Fitting a Minibinder to Immunity Protein 26

A protein surface that mixes aromatic side chains, charged groups and exposed backbone poses a chemical problem: a binder must cover the nonpolar parts while supplying partners for the polar groups that it takes away from water. This site on Immunity protein 26 from Flavobacteriales spreads such a mixture across strands and loops.

The target sequence is: MEAGTLLYIKNYMFDNGQRKDKFFLILKRVGDSDALLISLPSSKDYVPSTQSNCVEISSANQTAFIFNAGEIITNTNFSFSVRTYLYGQYITVKSVDDFNNDYPQEGRDYEKIGKLKYRILQQVIDCFKQSATVKNKIKKIL

The starting minibinder, 64 residues long, is: VTLEEFVREAARRPLSPPDNPDEAALRRAAESYVRYGAPSGPDSDPEEDRRLRRMARRALGLPD

Predicted starting complex, target first:
């Protein structure tokens, strides 16, 4: 689970008890045992139309990074099917051991879609480092 | 069903267009929807997702 890895988790358990497939992006490794992850939100779009890929949304206390539909973003030529937002408030630290216990088998439990192109990963990291709303403990890890 | 019609339906909101999205970008978006759908949240509707996957297949000329 290297930095920049885009994961597709099969049958992910949401807090409301529903199970659905879900994307995760690994932003960085934290020591040997942890990874800095961001879940991709599927909630309502609060991001106004803009030319920038990194948007501060003061009214929602959020910073968002934007991937466009059909934009190739990984070394495996992956593109999101719809305009997709990473929200800085949803960056979390997760134990690698906990992940491996929940999703032990590649192919069955999860797919490694690919790694973000280095330039795009740096743009994502820089976007959240500059954020007014990302937690300071997260910014120190980025 | 065209690739443009599928992409507009899947977006479910006004989009800031990328600089003149071309046929290849629309095709990649539809192919990604067939394989992975859209990013999901706890409130996603699975029947809507199935409908949109069928629409994407039709836009690509794939069998149902």
């Amino acid at each position: 689970m290297e930095a920049g890895t885009l994961l597709y988790i099969k049958n992910y358990m949401f807090d409301n008890g529903q199970r659905k497939d879900k994307f995760f992006l690994i932003l960085k490794r934290v020591g040997d045992s942890d990874a800095l992850l961001i879940s991709l939100p599927s909630s309502k779009d609060y991001v106004p139309s803009t030319q920038s890929n990194c948007v501060e949304i003061s009214s929602a206390n959020q910073t968002a990074f934007i991937f466009n539909a059909g934009e190739i973003i990984t070394n495996t030529n992956f593109s999101f099917s719809v305009r997709t937002y990473l929200y800085g408030q949803y960056i979390t630290v997760k134990s690698v051991d906990d992940f491996n216990n929940d999703y032990p088998q590649e192919g069955r439990d999860y797919e490694k879609i690919g790694k973000l192109k280095y330039r795009i990963l740096q743009q994502v990291i820089d976007c959240f480092k500059q954020s007014a709303t990302v937690k300071n403990k997260i910014k120190k890890i980025l | 069903v065209t690739l443009e019609e599928f992409v507009r339906e899947a977006a479910r909101r006004p989009l800031s267009p990328p600089d003149n999205p071309d046929e290849a970008a629309l095709r990649r978006a539809a192919e990604s929807y067939v394989r992975y759908g859209a990013p999901s949240g706890p409130d996603s509707d699975p029947e809507e997702d199935r409908r949109l996957r069928r629409m994407a297949r039709r836009a690509l000329g794939l069998p149902d």

All structures here are computed, and every statement about binding is a prediction drawn from a modeled interface rather than a measurement.

The binder initially meets the target mainly through its second helix and the following loop. Each candidate carries one or more swaps in the binder and is compared with the working design, the best sequence up to that point.

The first candidate is p.Arg28Lys. In the second helix, binder Arg28 hydrogen-bonds to the backbone of target Gly70 and rests against target Ile72. The swap is predicted to diminish binding greatly, and no reliable bound arrangement emerges. Keeping the positive charge is evidently insufficient, although the contacts do not explain why lysine fares so poorly.

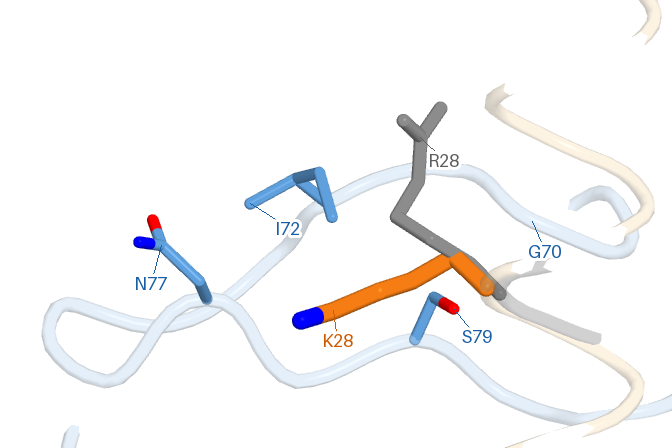
The p.Arg28Lys swap beside target Gly70 and Ile72, with the old side chain gray, the new one orange and target residues blue. Throughout, dashed lines are the polar contacts of just the one model drawn; the text follows the consensus of the predictions, so the two can differ.

Next, p.Ala10Gln/p.Gly37Leu replaces a first-helix alanine that grazes target Val82 and a loop glycine whose backbone hydrogen-bonds to target Ser81. Predicted binding is sharply reduced, and the binder cannot be placed with confidence. Glycine may permit a turn out of the helix that leucine resists, but neither swap is tested alone.

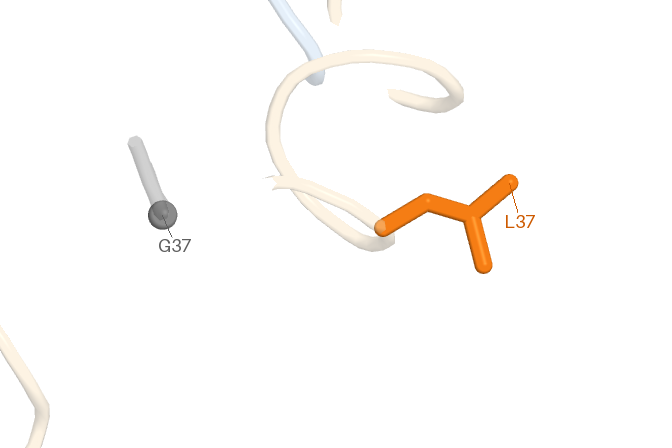
The p.Gly37Leu swap, overlaid on the earlier design's pose.

In p.Ala10Trp/p.Ala38Leu, both original alanines lie by target Val82, with binder Ala38 making the firmer contact. This candidate is predicted to bind far worse. Both new side chains touch target Val82, and the tryptophan also reaches target Ser81, but binder Pro42 loses its backbone hydrogen bond to target Asn16. The added bulk may displace the loop.

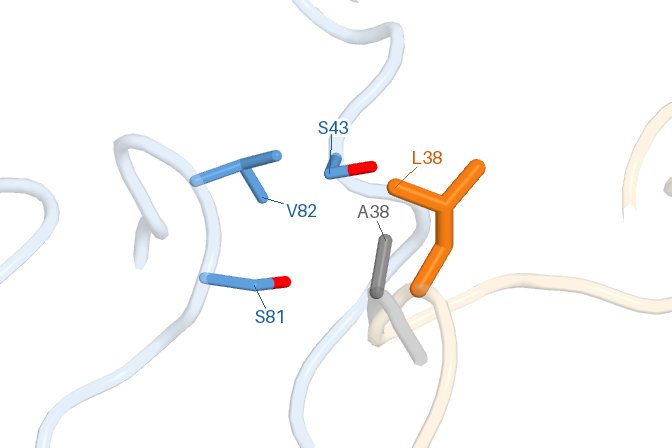
The p.Ala38Leu swap with target Ser43, Ser81 and Val82.

The pair p.Arg35Asn/p.Tyr36Lys alters the end of the second helix. Binder Arg35 forms a salt bridge with target Glu111, while binder Tyr36 lies among target Tyr8, Phe23, Phe78 and Ile113 and hydrogen-bonds to the same glutamate. Predicted binding falls steeply, leaving no dependable model of the complex. Asparagine lacks the charge for a salt bridge, and lysine probably suits the aromatic patch poorly; either could be responsible.

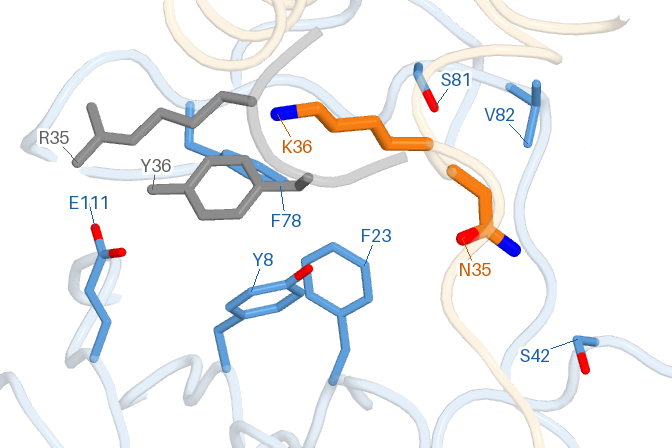
The p.Arg35Asn/p.Tyr36Lys swaps on the earlier pose, with target Tyr8, Phe23, Phe78 and Glu111.

Three small residues change in p.Ala25Ser/p.Ala29Arg/p.Gly41Ala. Binder Ala25 touches target Gly70, binder Ala29 sits against target Ala69 and Ser81, and the glycine backbone hydrogen-bonds to target Lys20. The combination is predicted to bind much worse, and its placement is uncertain. Arginine may be too large where the helix approaches the target closely, though its effect is not isolated.

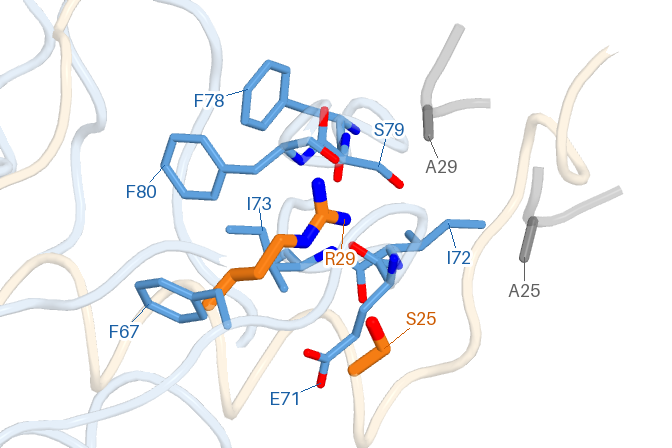
The p.Ala25Ser/p.Ala29Arg swaps on the earlier pose, near target Glu71, Ile72 and Ser79.

The single swap p.Pro42Phe replaces a loop proline that leans on target Phe14 and makes backbone hydrogen bonds to target Asn16 and Lys20. Predicted binding is reduced. Phenylalanine finds no lasting contact, and binder Ala38 parts from target Val82. Proline's constrained ring probably holds the backbone in position for those bonds.

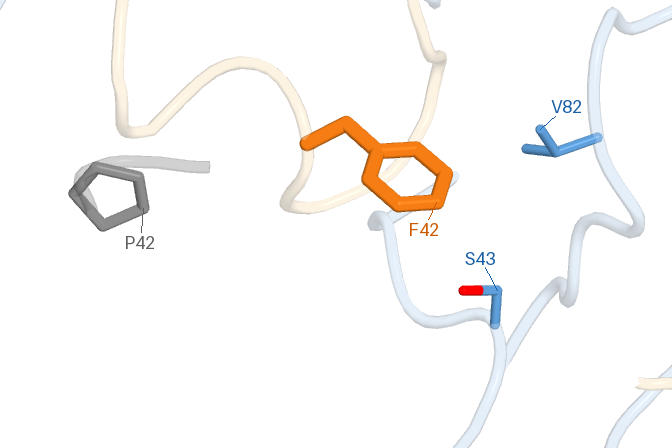
The p.Pro42Phe swap with target Ser43 and Val82, the old binder overlaid on the new pose.

In the same loop, p.Ala38Gly/p.Gly41Ser/p.Ser44Asp changes the alanine against target Val82 and two residues whose backbones bond to target Lys20. The set is predicted to diminish binding. Binder Asp44 keeps its backbone bond, but binder Gly38 and Ser41 only brush the target, and binder Pro39 trades target Phe23 and Phe80 for Val82. The loop seems to settle differently, with no single swap clearly responsible.

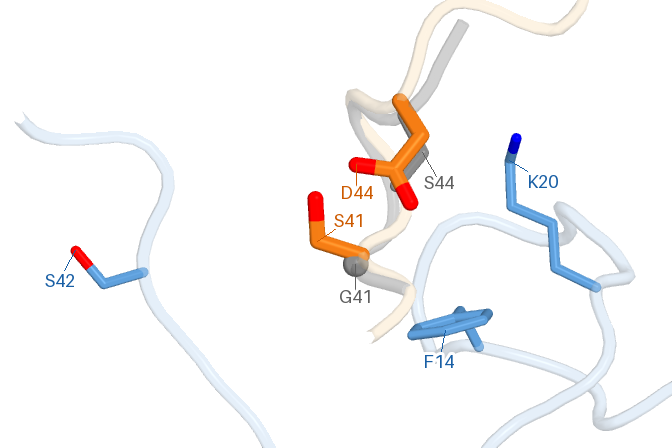
The p.Gly41Ser/p.Ser44Asp swaps with target Phe14, Lys20 and Ser42.

Candidate p.Asp19Ile/p.Ala29Val/p.Pro42Phe alters a loop aspartate with no stable partner, the alanine facing target Ala69 and Ser81, and the proline on target Phe14. It is predicted to bind far worse and yields no trustworthy complex. The drop exceeds that for p.Pro42Phe alone, perhaps because branched valine crowds the helix contact, although the isoleucine may also contribute.

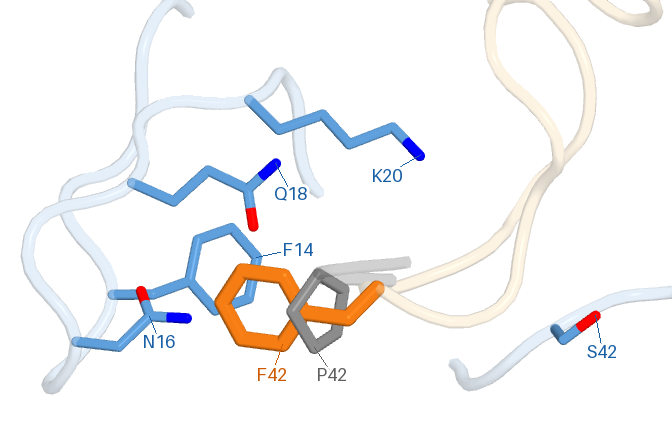
The p.Pro42Phe swap among target Phe14, Asn16, Gln18 and Lys20.

With p.Ala29Arg/p.Ser44Ala/p.Asp45Glu, that same alanine changes alongside a serine touching target Lys20 and an aspartate with no regular contact. Predicted binding is greatly reduced, and the binder's position is unresolved. Every candidate that enlarges binder Ala29 has fared badly, which suggests limited room, though each also carries other swaps.

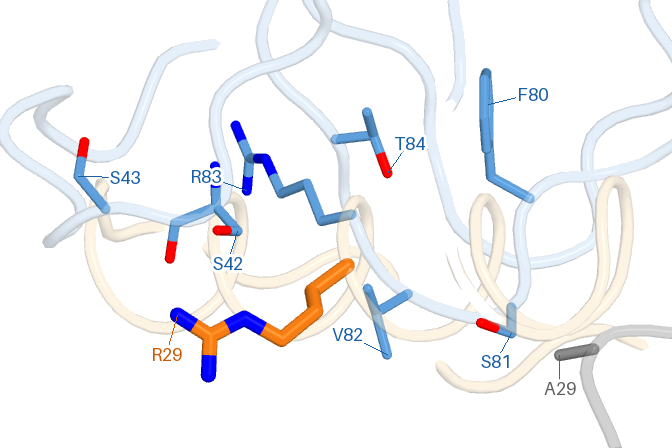
The p.Ala29Arg swap on the earlier pose, with target Phe80, Ser81 and Val82.

Now p.Gly41Ser appears alone, at the loop glycine whose backbone bonds to target Lys20. It is predicted to boost binding. The bond persists, binder Tyr33 gains contact with target Val82, and binder Pro39 reaches target Ser42 and Ser43. Serine may steady the loop while adding little bulk, so the earlier setback with this swap probably depended on its companions. This candidate becomes the working design.

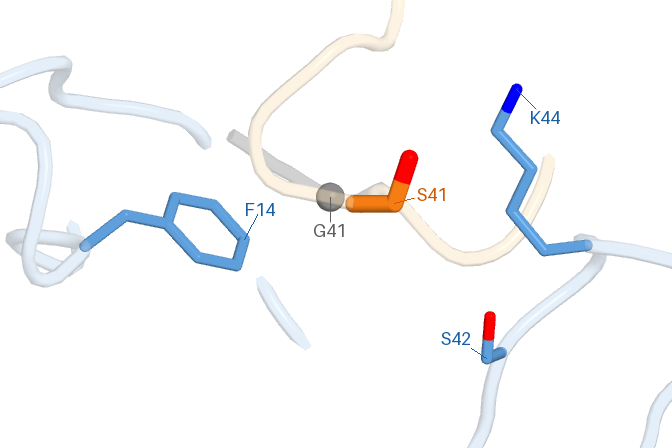
The p.Gly41Ser swap with target Phe14, Ser42 and Lys44.

Around the new serine, p.Pro39Met/p.Ser40Trp/p.Pro42His replaces both prolines, which contact target residues including Phe23, Phe80 and Phe14, and a serine that hydrogen-bonds to the backbone of target Asp21. Predicted binding drops sharply, with no credible docking. Removing two backbone constraints while adding a bulky ring plausibly disrupts the loop's shape.

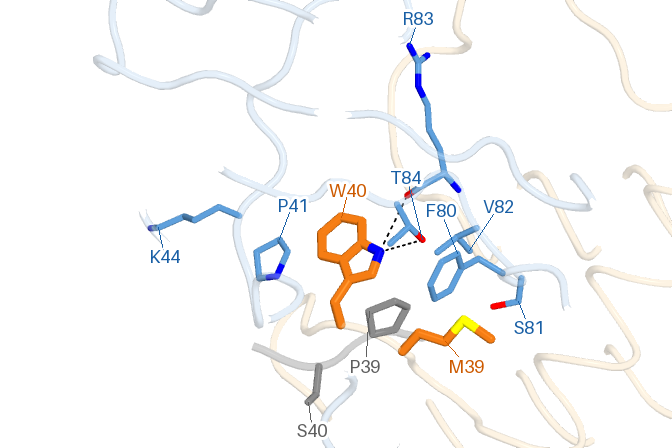
The p.Pro39Met/p.Ser40Trp swaps with target Pro41, Lys44, Phe80 and Thr84.

Back in the second helix, p.Ala25Leu/p.Arg28Val changes two residues that meet target Gly70, the arginine also touching target Ile72. The pair is predicted to diminish binding severely, and the bound geometry is uncertain. Leucine may crowd the target loop, and valine favors helices less than arginine does, but these possibilities cannot be separated.

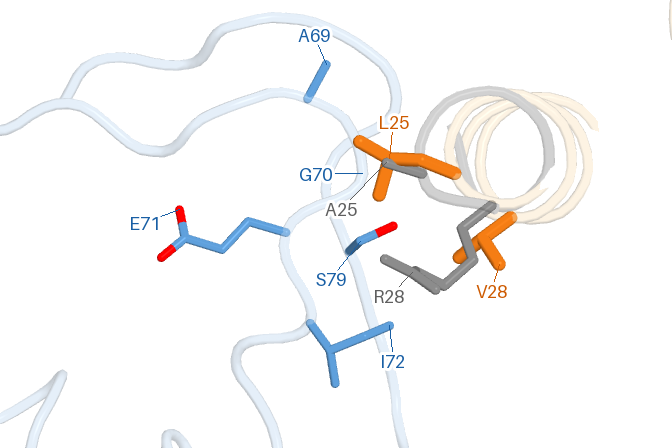
The p.Ala25Leu/p.Arg28Val swaps beside target Ala69, Gly70 and Ile72.

In p.Val7Met/p.Arg13Tyr/p.Ser16Gln, the original first-helix valine has no steady partner, the arginine lies near the like charge of target Arg83, and the loop serine hydrogen-bonds to target Ser49. Predicted binding is improved. Binder Met7 touches target Ala69 and binder Tyr13 lies against target Arg83, while the glutamine makes no lasting contact. Relief of charge repulsion is a likely contributor, though unproven. All three swaps are carried forward.

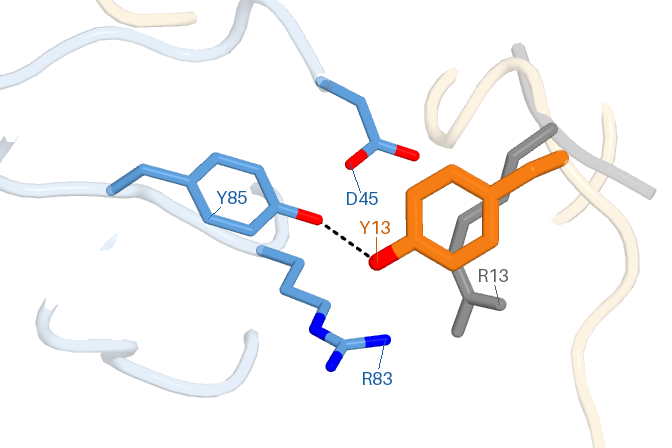
The p.Arg13Tyr swap with target Asp45, Arg83 and Tyr85.

The swap p.Ser41Met revisits the loop serine whose backbone bonds to target Lys20. This candidate is predicted to bind far worse. Methionine retains the bond, so the contacts do not explain the loss. One possibility is that the position accommodates a small polar side chain more readily than a long nonpolar one.

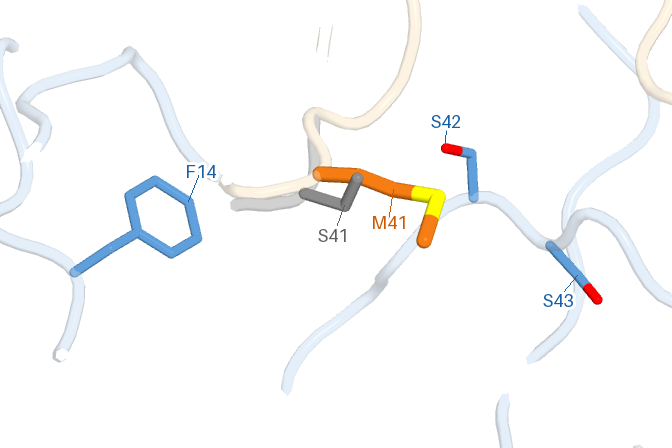
The p.Ser41Met swap near target Phe14, Ser42 and Ser43.

Charges change in p.Ala25Lys/p.Arg35Glu/p.Pro39Lys, at the alanine on target Gly70, the arginine paired with target Glu111 and the proline against target Phe23 and Phe80. Predicted binding is much reduced. Binder Lys25 gains a salt bridge to target Glu71, but binder Glu35 now faces a like charge, and binder Lys39 exchanges the proline's contacts for target Asp21. Repulsion and lost packing probably outweigh the new ion pair.

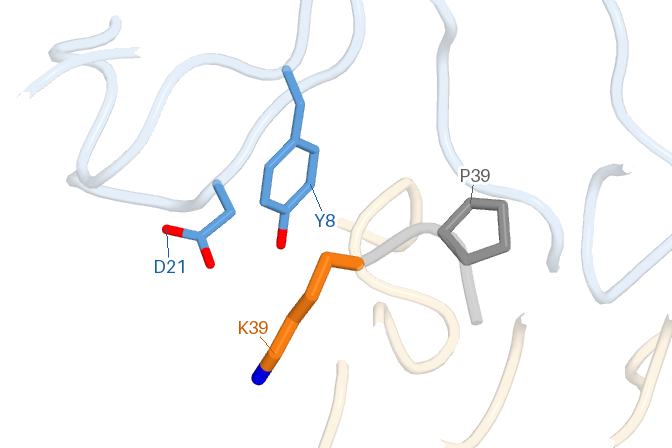
The p.Pro39Lys swap with target Tyr8 and Asp21, the old binder overlaid on the new pose.

The same proline changes alone in p.Pro39Glu. It normally nestles among target Phe23, Ser42, Ser43, Phe80 and Thr84. The swap is predicted to diminish binding greatly. Glutamate instead forms a salt bridge with target Lys22 and touches target Leu40 and Pro41, while binder Tyr33 and Pro42 lose their contacts with target Val82 and Asn16, respectively. A compact, uncharged ring appears to suit this partly aromatic niche better.

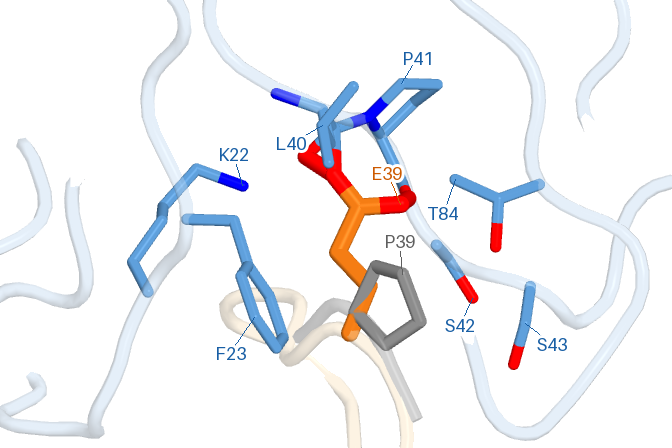
The p.Pro39Glu swap with target Lys22, Phe23, Leu40 and Pro41.

In the loop after the first helix, p.Pro18Ser replaces a proline that only skims target Thr50. The candidate is predicted to bind worse. Serine has no persistent contact, and binder Met7 leaves target Ala69, although binder Ala38 gains target Val82. The proline may matter mainly by shaping its loop.

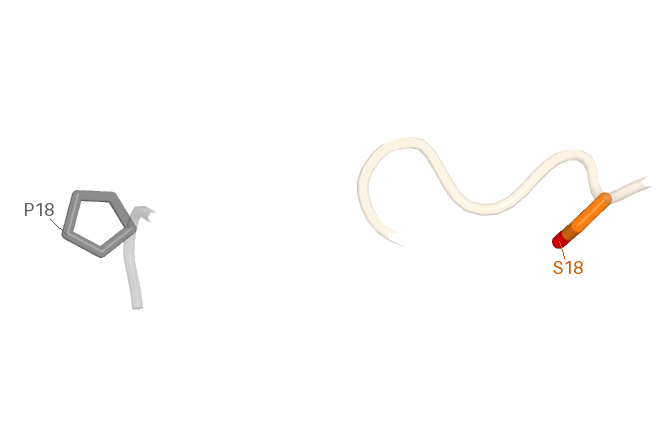
The p.Pro18Ser swap, with the old binder overlaid on the new pose.

The pair p.Pro14His/p.Leu26Met changes residues in the first and second helices, neither in steady contact with the target. Together the swaps are predicted to boost binding. Binder His14 meets target Val82, and binder Gln16 and Pro17 engage target Arg83, the glutamine bonding to its backbone. Binder Met26 has no steady contact, and binder Met7 loses target Ala69. Replacing the proline may let the adjoining loop approach, though the methionine could contribute indirectly. Both swaps enter the working design.

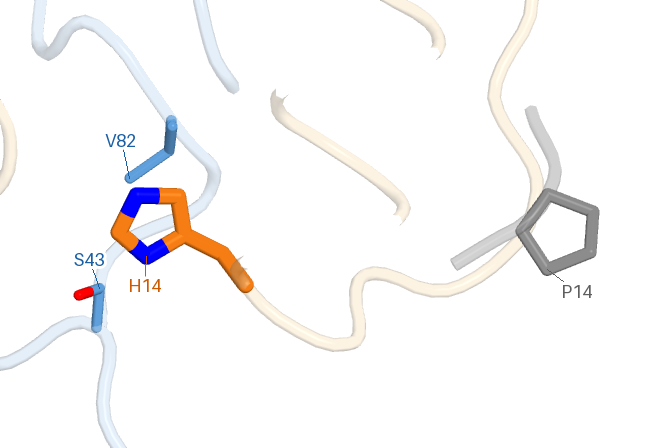
The p.Pro14His swap with target Ser43 and Val82, the old binder overlaid on the new pose.

Candidate p.Gln16Asn/p.Arg28Ala shortens the glutamine on target Arg83 and the arginine on target Gly70 and Ile72. Predicted binding is essentially unchanged, and the working design stays. Asparagine preserves the glutamine's contacts, while alanine touches target Gly70 without a hydrogen bond. Binder Pro39 loses target Ser43, and binder Asp43 loses a salt bridge to target Lys44. The arginine thus seems dispensable in this setting, despite the earlier result with lysine.

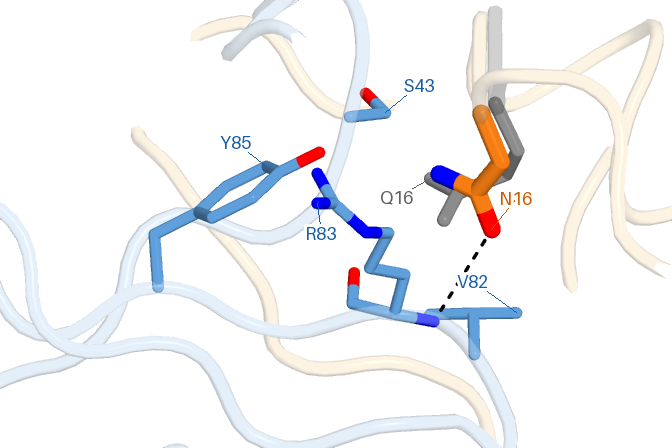
The p.Gln16Asn swap with target Val82, Arg83 and Tyr85.

The best design overall carries p.Val7Met/p.Arg13Tyr/p.Pro14His/p.Ser16Gln/p.Leu26Met/p.Gly41Ser. It is predicted to bind far better than the starting design, and its interface is modeled with confidence.

Its sequence is: VTLEEFMREAARYHLQPPDNPDEAAMRRAAESYVRYGAPSSPDSDPEEDRRLRRMARRALGLPD

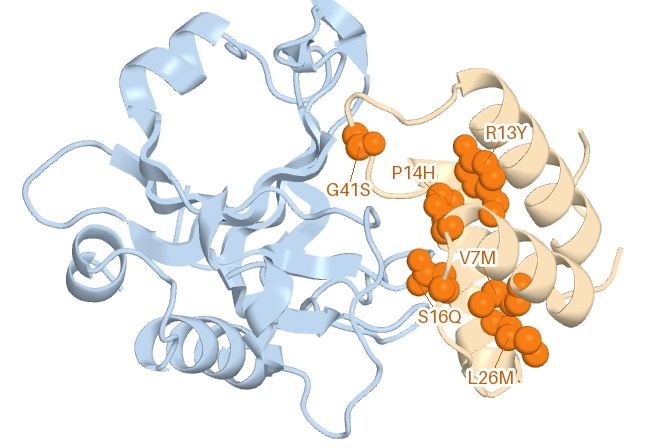
The whole final complex, with the target pale blue, the binder pale orange and side chains that differ from the start as orange spheres.

The predictions favor a binder whose second helix and following loop carry the interface. On the helix, they favor aromatic Tyr36 against target Tyr8, Phe23, Phe78 and Ile113, positive binder Arg35 beside target Glu111, and small residues at binder positions 25 and 29, although this evidence comes from combined swaps. In the binder's loop, single swaps support prolines at 39 and 42 and a small serine at 41, while combined swaps suggest keeping Gly37 and Ala38. Around target Val82 and Arg83, the favored binder offers rings and a neutral amide, as in its Tyr13, His14 and Gln16, and retains its Pro18.

The predictions argue against lysine at binder position 28, charge at 39, methionine at 41 and phenylalanine at 42, and more tentatively against like charges facing target Arg83 or Glu111. They favor preserving the loop's close fit and backbone hydrogen bonds over gaining a salt bridge at their expense.